A phenylalanine sits in a loop of the DUF304 domain-containing protein from Zavarzinia, right beside an arginine on a strand. That pair marks one end of the site addressed here by a helical minibinder of 72 residues. Every structure and outcome below is a model's prediction, and none has been tested in the laboratory.

The target sequence, which may be one domain of the protein, is: MSFHPLATFSGIKGVPLLALTRNSLNPLLSVEGDQVEIRVFRRLRLGIADLARVTTSRAIGQLVTLVPKAGFRSFSANFADRGEAVRLLCTLDGLGAPLDDKARRLIAGQA

The starting binder is: DPFLDEMADFYEDMSMALGGSKAVQKNNLINSRAALKLLKEKTKDDPEDPRVKKLLKDYTELIAEYEEAIAN

Structure prediction before any mutation:
């Protein structure tokens, strides 16, 4: 399942993200089986089991942030289409990803 | 060293976005400053490691480039 964010970012865990503009040639996010692939500049694969938290925040678009268990980085995708962000979160929830309260409230509001 | 490997990868991610909009540059400046702070904290007992010294220099220079880019 492929998603088409406006932009993808790497960040430091706990540091707020401000950016909404395209920061790579072809930002991409896909979910295949139990893996999420995100492309900031290079492809990165994260297993659902390797995620500590999935959150969301509102900016000029709808941001979805993946927080891995290991390391200091977070990975985010910004969606112009809020519905696409909700579909991503629903897909991740169905695979057992650890959505936080903000992410759960967003998808519950679309139920 | 997985920590230094991740610092190097993050440096590359931050440096690849220098040509972005001011919003992207401000975001990356904040995150690059956080990365430098983390690097200093985690390596304060081994500051003479050549890889640590290179990363400290790289992040310091990158932050200056972002500061200049955002200023104009």
């Amino acid at each position: 399942m492929s998603f088409h964010p406006l932009a993808t970012f790497s960040g430091i865990k706990g540091v707020p993200l401000l950016a909404l503009t395209r920061n790579s040639l072809n930002p991409l996010l896909s979910v295949e089986g139990d893996q999420v692939e995100i492309r900031v500049f290079r492809r990165l694969r994260l297993g659902i089991a390797d995620l500590a938290r999935v959150t969301t925040s509102r900016a000029i678009g709808q941001l979805v942030t993946l927080v891995p268990k290991a390391g200091f980085r977070s990975f985010s995708a910004n969606f112009a289409d809020r519905g696409e962000a909700v579909r991503l979160l629903c897909t991740l929830d169905g695979l057992g990803a650890p959505l936080d309260d903000k992410a759960r409230r967003l998808i519950a509001g679309q139920a | 060293d997985p920590f230094l490997d991740e610092m190097a990868d993050f440096y590359e991610d931050m440096s690849m976005a220098l040509g972005g909009s001011k919003a992207v540059q401000k975001n990356n400046l904040i995150n690059s400053r956080a990365a430098l702070k983390l690097l200093k904290e985690k390596t304060k007992d081994d500051p003479e490691d050549p890889r640590v010294k290179k990363l400290l220099k790289d992040y310091t220079e990158l932050i200056a480039e972002y500061e200049e880019a955002i200023a104009n």

At the outset, the binder's helix 1 runs past target F72, R73, S10 and F41, while helix 2 meets target I12 and the loop around L18. Each round makes one mutation in the running best and compares the two designs.

What happens when E6D shortens an acidic side chain in helix 1? The mutation is predicted to be harmful. Binder E6 lies against target G71, F72 and R73, hydrogen bonds to the backbone of the last two, and forms a salt bridge with R73. Aspartate keeps only the contact with F72. The charge is unchanged, so the likely problem is reach: with one methylene fewer, the carboxylate falls short of its partners. The starting design remains the running best.

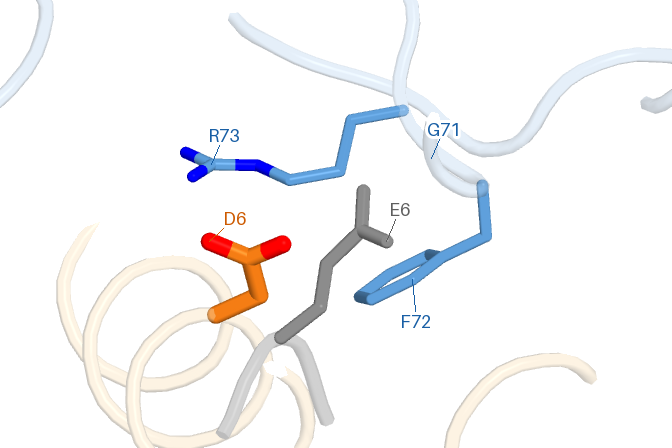
Binder mutation E6D is shown near target G71, F72 and R73, with the old side chain in gray, the new one in orange and target residues in blue. In every panel, a dashed line is a polar contact in that particular model; only those that persist from model to model count as bonds in the text.

How does D9S, one turn along the same helix, fare? It underperforms in silico and is dropped. Binder D9 only grazes target R42 and R73, whereas serine forms a hydrogen bond to R73. Elsewhere, binder A34 loses contact with target I12. A negative charge near two arginines may be worth more than the new bond, even without close contact.

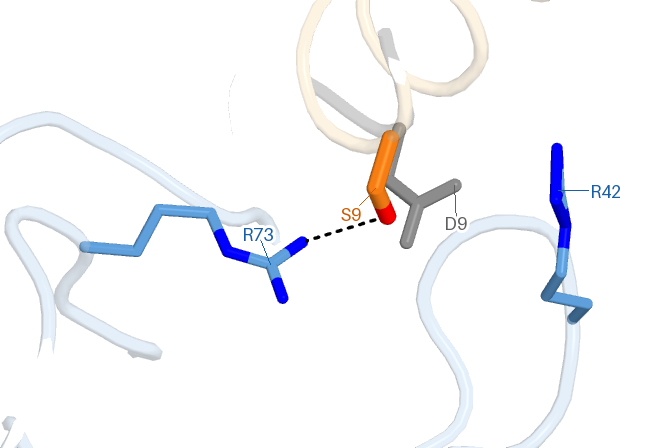
Binder mutation D9S is shown with target R42 and R73.

What comes of lengthening an amide in helix 2 with N31Q? Predicted affinity is higher. Binder N31 rests on target I12 and hydrogen bonds to its backbone. Glutamine keeps that bond, adds another to the backbone of target P16 and leans on V15, although binder A17 loses contact with target F41. The extra length seems to let the side chain engage more of the loop. N31Q joins the running best.

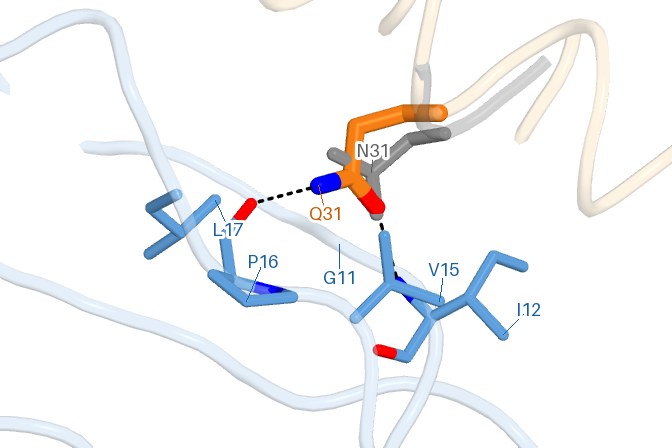
Binder mutation N31Q is shown with target G11, I12, V15, P16 and L17.

What does the bulkier side chain of A17L do in helix 1? It is predicted to be harmless, but brings no gain and is not kept. Binder A17 now has no consistent partner, and leucine reaches target N23. A polar asparagine offers little greasy surface to bury, which may be why the added contact counts for so little.

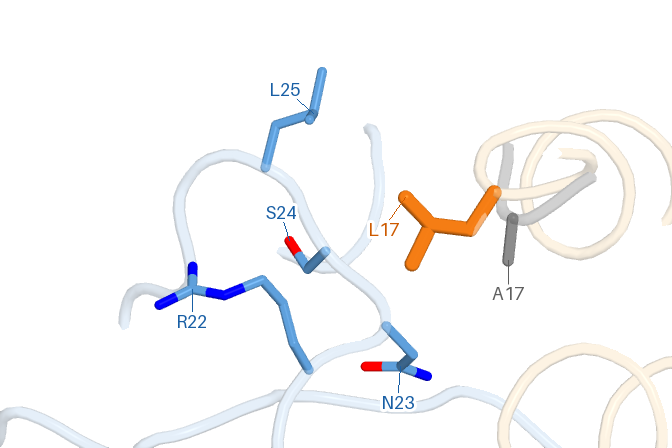
Binder mutation A17L is shown with target R22, N23, S24 and L25.

How does the design respond when Q31L replaces the new amide with a hydrocarbon? Predicted affinity is about the same, so glutamine stays. Leucine cannot make the hydrogen bonds from binder Q31 to the target backbone at I12 and P16. It nestles against target G11, I12, V15 and L17 instead, while binder A34 loses contact with I12. This loop offers both backbone polar groups and nonpolar side chains, and using either appears to serve about equally well.

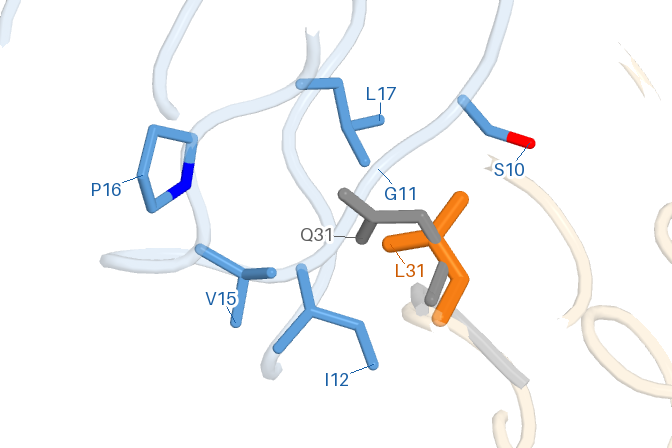
Binder mutation Q31L is shown with target S10, G11, I12, V15, P16 and L17.

What is the effect of D13E, which lengthens an acid in helix 1? The mutant is superior by the score. In the running best, binder D13 hydrogen bonds to target S10 and touches V40. Glutamate does both and also forms a salt bridge with target R73. Nearby, binder M16 gains contact with V40, and binder E12 loses its salt bridge to target R42. Reaching R73 without letting go of S10 is the likely benefit. D13E is carried forward alongside N31Q.

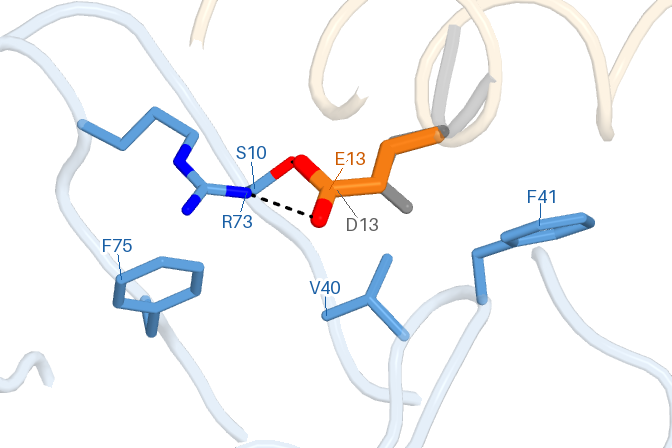
Binder mutation D13E is shown with target S10, V40, F41, R73 and F75.

What about shortening the neighboring acid with E12D? The two designs perform alike in silico, and the running best is unchanged. Binder E12 lies against target F41. Aspartate keeps that contact and adds a salt bridge with target R42. Charge pairs exposed to water often yield little net energy, which could explain why this one makes no clear difference.

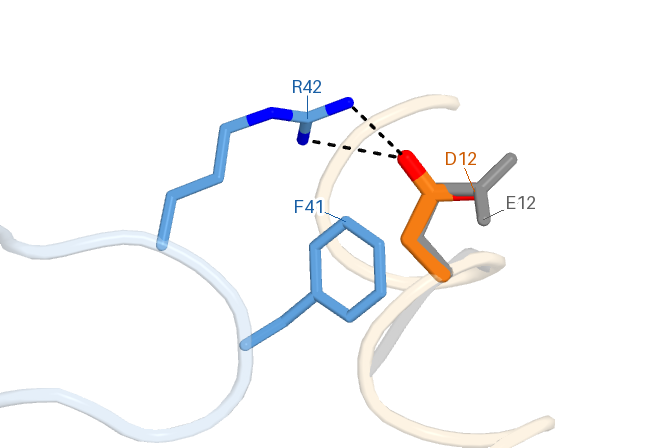
Binder mutation E12D is shown with target F41 and R42.

What follows when F10Y adds a hydroxyl to a ring in helix 1? Predicted affinity is lower, and phenylalanine is retained. Binder F10 fits against target S10, G11, I12, F72 and R73. Tyrosine keeps all five and hydrogen bonds to the backbone of S10. However, binder E13 loses its salt bridge to R73, and binder M16 comes away from target S24 and V40. Making room for the hydroxyl may shift the helix, at a cost that neither the new bond nor a new contact between binder A35 and target I12 repays.

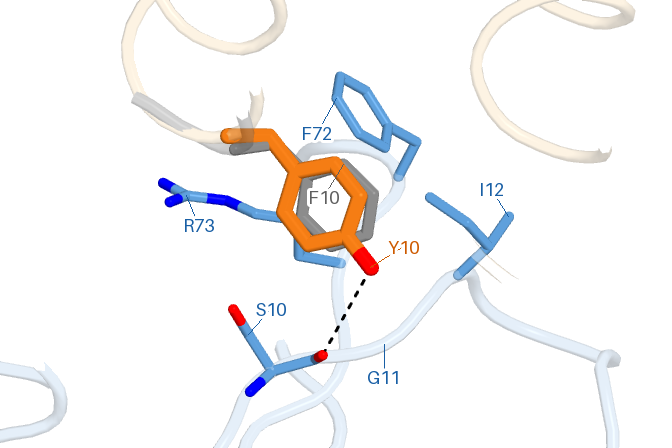
Binder mutation F10Y is shown with target S10, G11, I12, F72 and R73.

How does a charge reversal in helix 1, E6K, turn out? It is predicted to be very harmful and is discarded. Binder E6 pairs with target R73 and hydrogen bonds to the backbone of F72 and R73. With lysine, the model cannot place the binder reliably, so there are no new contacts to interpret. Lysine cannot accept hydrogen bonds as a carboxylate does and would probably repel R73. Together with E6D, this suggests that the position needs both negative charge and length.

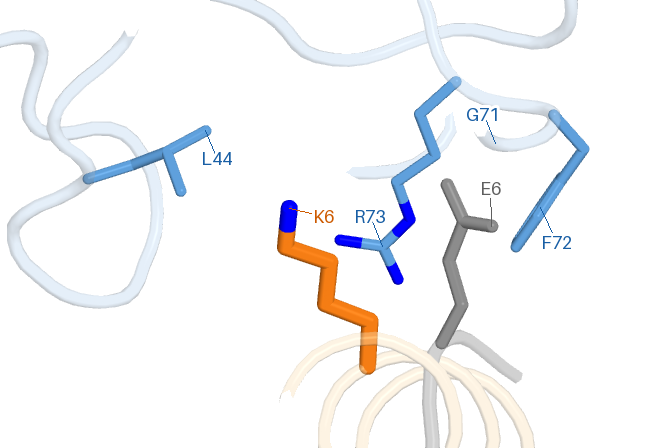
Binder mutation E6K is shown with target L44, G71, F72 and R73.

What happens if E12M removes a charge from helix 1? The mutant is neither superior nor inferior by the score, and is set aside. Methionine rests on target F41 just as binder E12 does. The charge at this position seems dispensable, and a more hydrophobic side chain finds no additional partner.

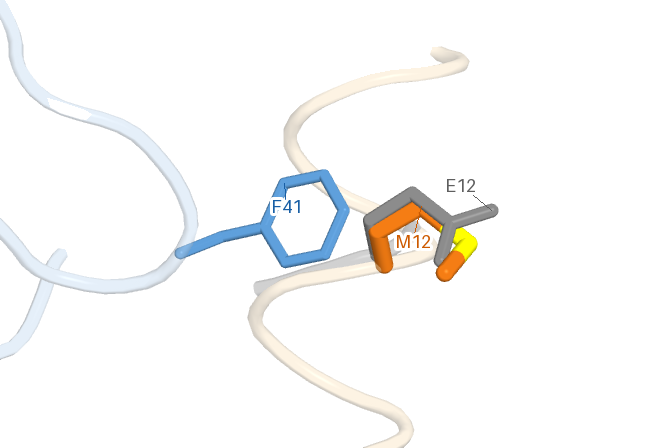
Binder mutation E12M is shown with target F41.

And how does a large aromatic fare at the same place, in E12W? Predicted affinity again holds roughly level, so glutamate remains. Tryptophan could offer a broad surface, yet like binder E12 it meets only target F41. The position probably lies at the rim of the interface, where extra bulk can point into solvent.

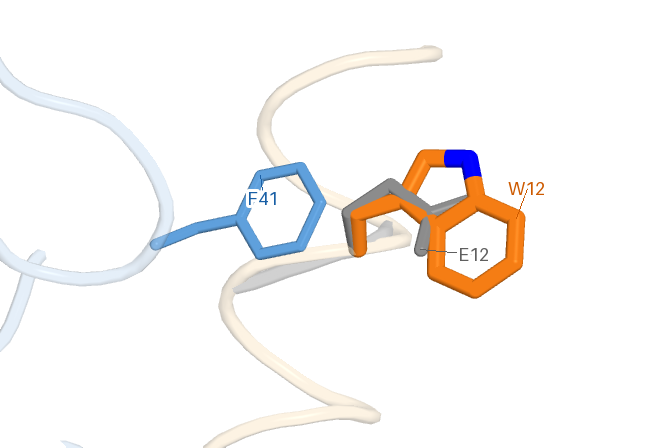
Binder mutation E12W is shown with target F41.

What does A23V change in helix 2? The mutation is predicted to be harmless, with no advantage to carry forward. Binder A23 just brushes target A19, and valine just brushes target L18. Neither side chain settles against the loop, so two extra methyl groups apparently have little to work with.

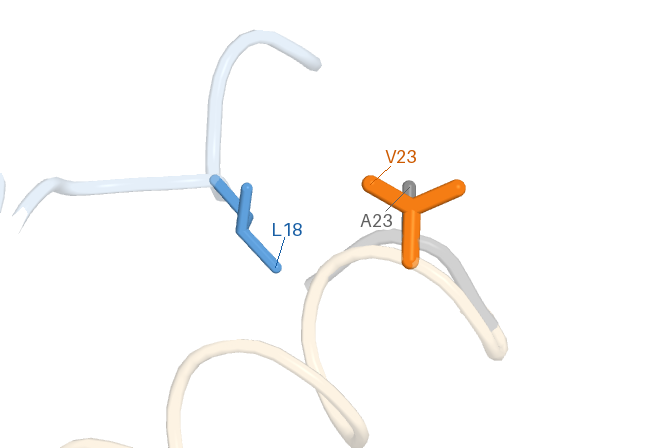
Binder mutation A23V is shown with target L18.

How does F10W, which enlarges the ring in helix 1, compare? It underperforms by a wide margin in silico and is rejected. Tryptophan touches the same five target residues as binder F10 and adds a hydrogen bond to S10. Around it, binder M16 loses target S24 and V40, and contact with target F41 passes from binder E12 to E13. As with tyrosine, a larger ring seems to disturb how the helix sits, though these changes alone do not explain the size of the loss.

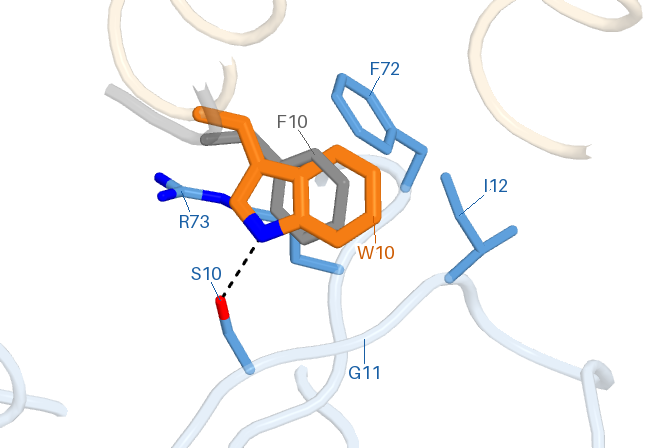
Binder mutation F10W is shown with target S10, G11, I12, F72 and R73.

What results from extending an acid in helix 1 with D9E? The designs are about even by the score, and aspartate stays. Binder D9 is at the edge of contact with target R73, while glutamate lies against R42 and R73 and forms a salt bridge with R42. Set beside D9S, this suggests that a negative charge here is useful, but that closer pairing adds little.

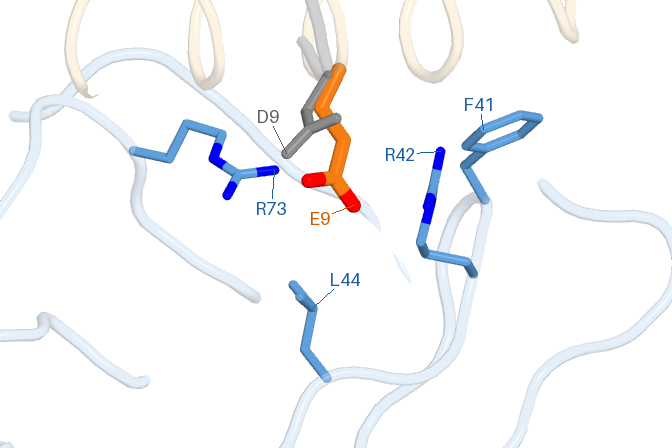
Binder mutation D9E is shown with target F41, R42, L44 and R73.

What if E12A trims a helix 1 side chain to a methyl group? Predicted affinity is essentially unchanged, and the running best stands. Even alanine keeps the contact that binder E12 makes with target F41. With aspartate, methionine, tryptophan and alanine all matching glutamate, that contact appears to depend more on where the helix lies than on the side chain.

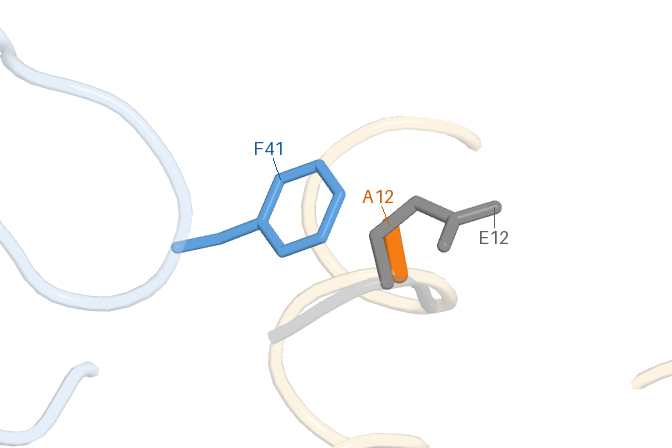
Binder mutation E12A is shown with target F41.

How does A34S, which adds a hydroxyl in helix 2, play out? It is predicted to be harmless, but is not adopted. Binder A34 sits against target I12, whereas serine only skims I12 and V15. Binder M16 also trades target S24 for L25. The small hydrophobic contact of alanine seems to contribute little.

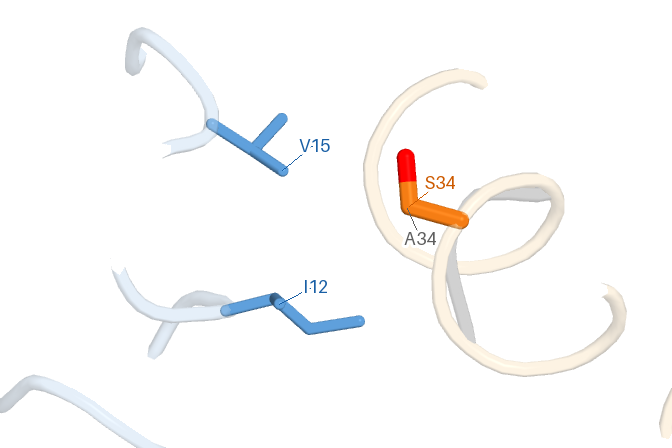
Binder mutation A34S is shown with target I12 and V15.

What happens when F10I swaps the helix 1 ring for a branched hydrocarbon? The mutant is far inferior by the score, so phenylalanine stays. Isoleucine keeps target F72 and R73 but loses S10, G11 and I12, which binder F10 also covers. Binder E6 loses its contact with target G71 and both of its backbone hydrogen bonds as well. Hydrophobicity alone seems insufficient: the phenyl ring probably spans the two strands and helps hold E6 in place.

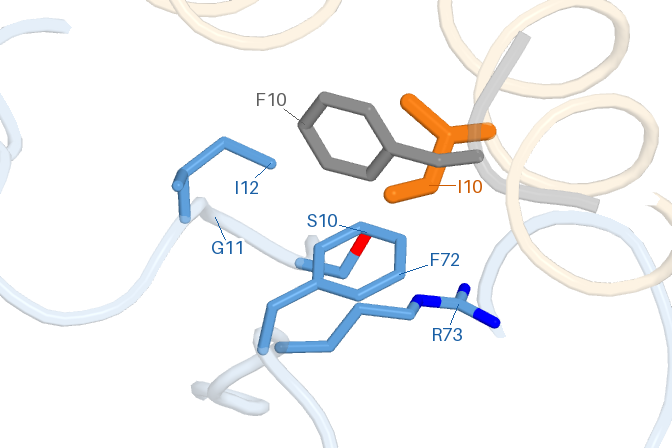
Binder mutation F10I is shown with target S10, G11, I12, F72 and R73.

What does a positive charge in helix 2 do, as in Q31K? It is predicted to be harmful and is not kept. In the running best, binder Q31 touches target G11 and V15 and hydrogen bonds to the backbone of I12, V15 and P16. Lysine exchanges all this for a bond to the backbone of target S10. Binder F10 also loses target G11, E13 loses its salt bridge to target R73, and M16 loses target S24. Since glutamine and leucine both suit this spot, the charged tip is probably a poor match for the largely nonpolar loop.

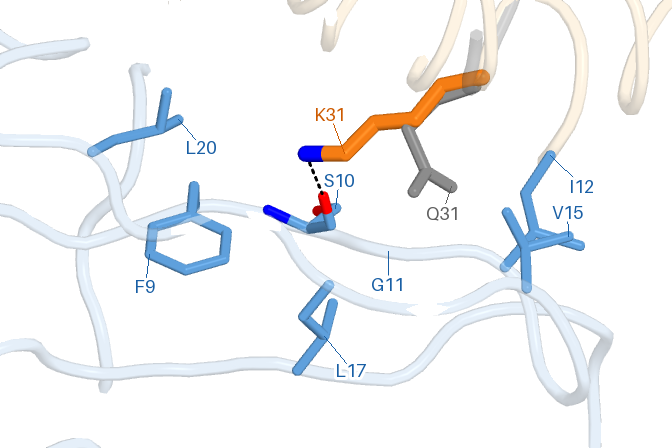
Binder mutation Q31K is shown with target S10, G11, I12, V15 and L17.

The best design overall carries N31Q and D13E, each of which lengthens a side chain by one methylene. It far outperforms the starting design in silico, and its interface is modelled with confidence.

Its sequence is: DPFLDEMADFYEEMSMALGGSKAVQKNNLIQSRAALKLLKEKTKDDPEDPRVKKLLKDYTELIAEYEEAIAN

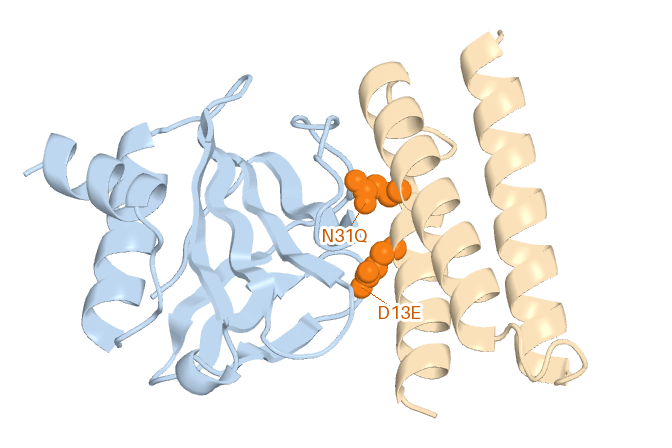
The whole final complex is shown with the target in pale blue, the binder in pale orange and the side chains that differ from the start as orange spheres.

For this target, the predictions favor an interface built on binder positions 6, 10, 13 and 31. Position 10 calls for phenylalanine, bridging target S10, G11 and I12 on one side and F72 and R73 on the other. Positions 6 and 13 do best with glutamate, long enough to pair with target R73 while hydrogen bonding to the F72 and R73 backbone or to S10, respectively. Position 31 suits an uncharged side chain that reaches target V15, either glutamine for backbone bonds or leucine for packing.

An acid is favored at binder position 9, while position 12 accepts every replacement tried, and 17, 23 and 34 each tolerate the one tested. Binder F3, M7 and L38 against target F72, M16 against target F41, and N27 and I30 against target L18 complete most of the modelled interface, but are never varied. The predictions argue against lysine at 6 or 31, shorter side chains at 6, 13 or 31, serine at 9, and tyrosine, tryptophan or isoleucine at 10, even where the replacement gains a hydrogen bond.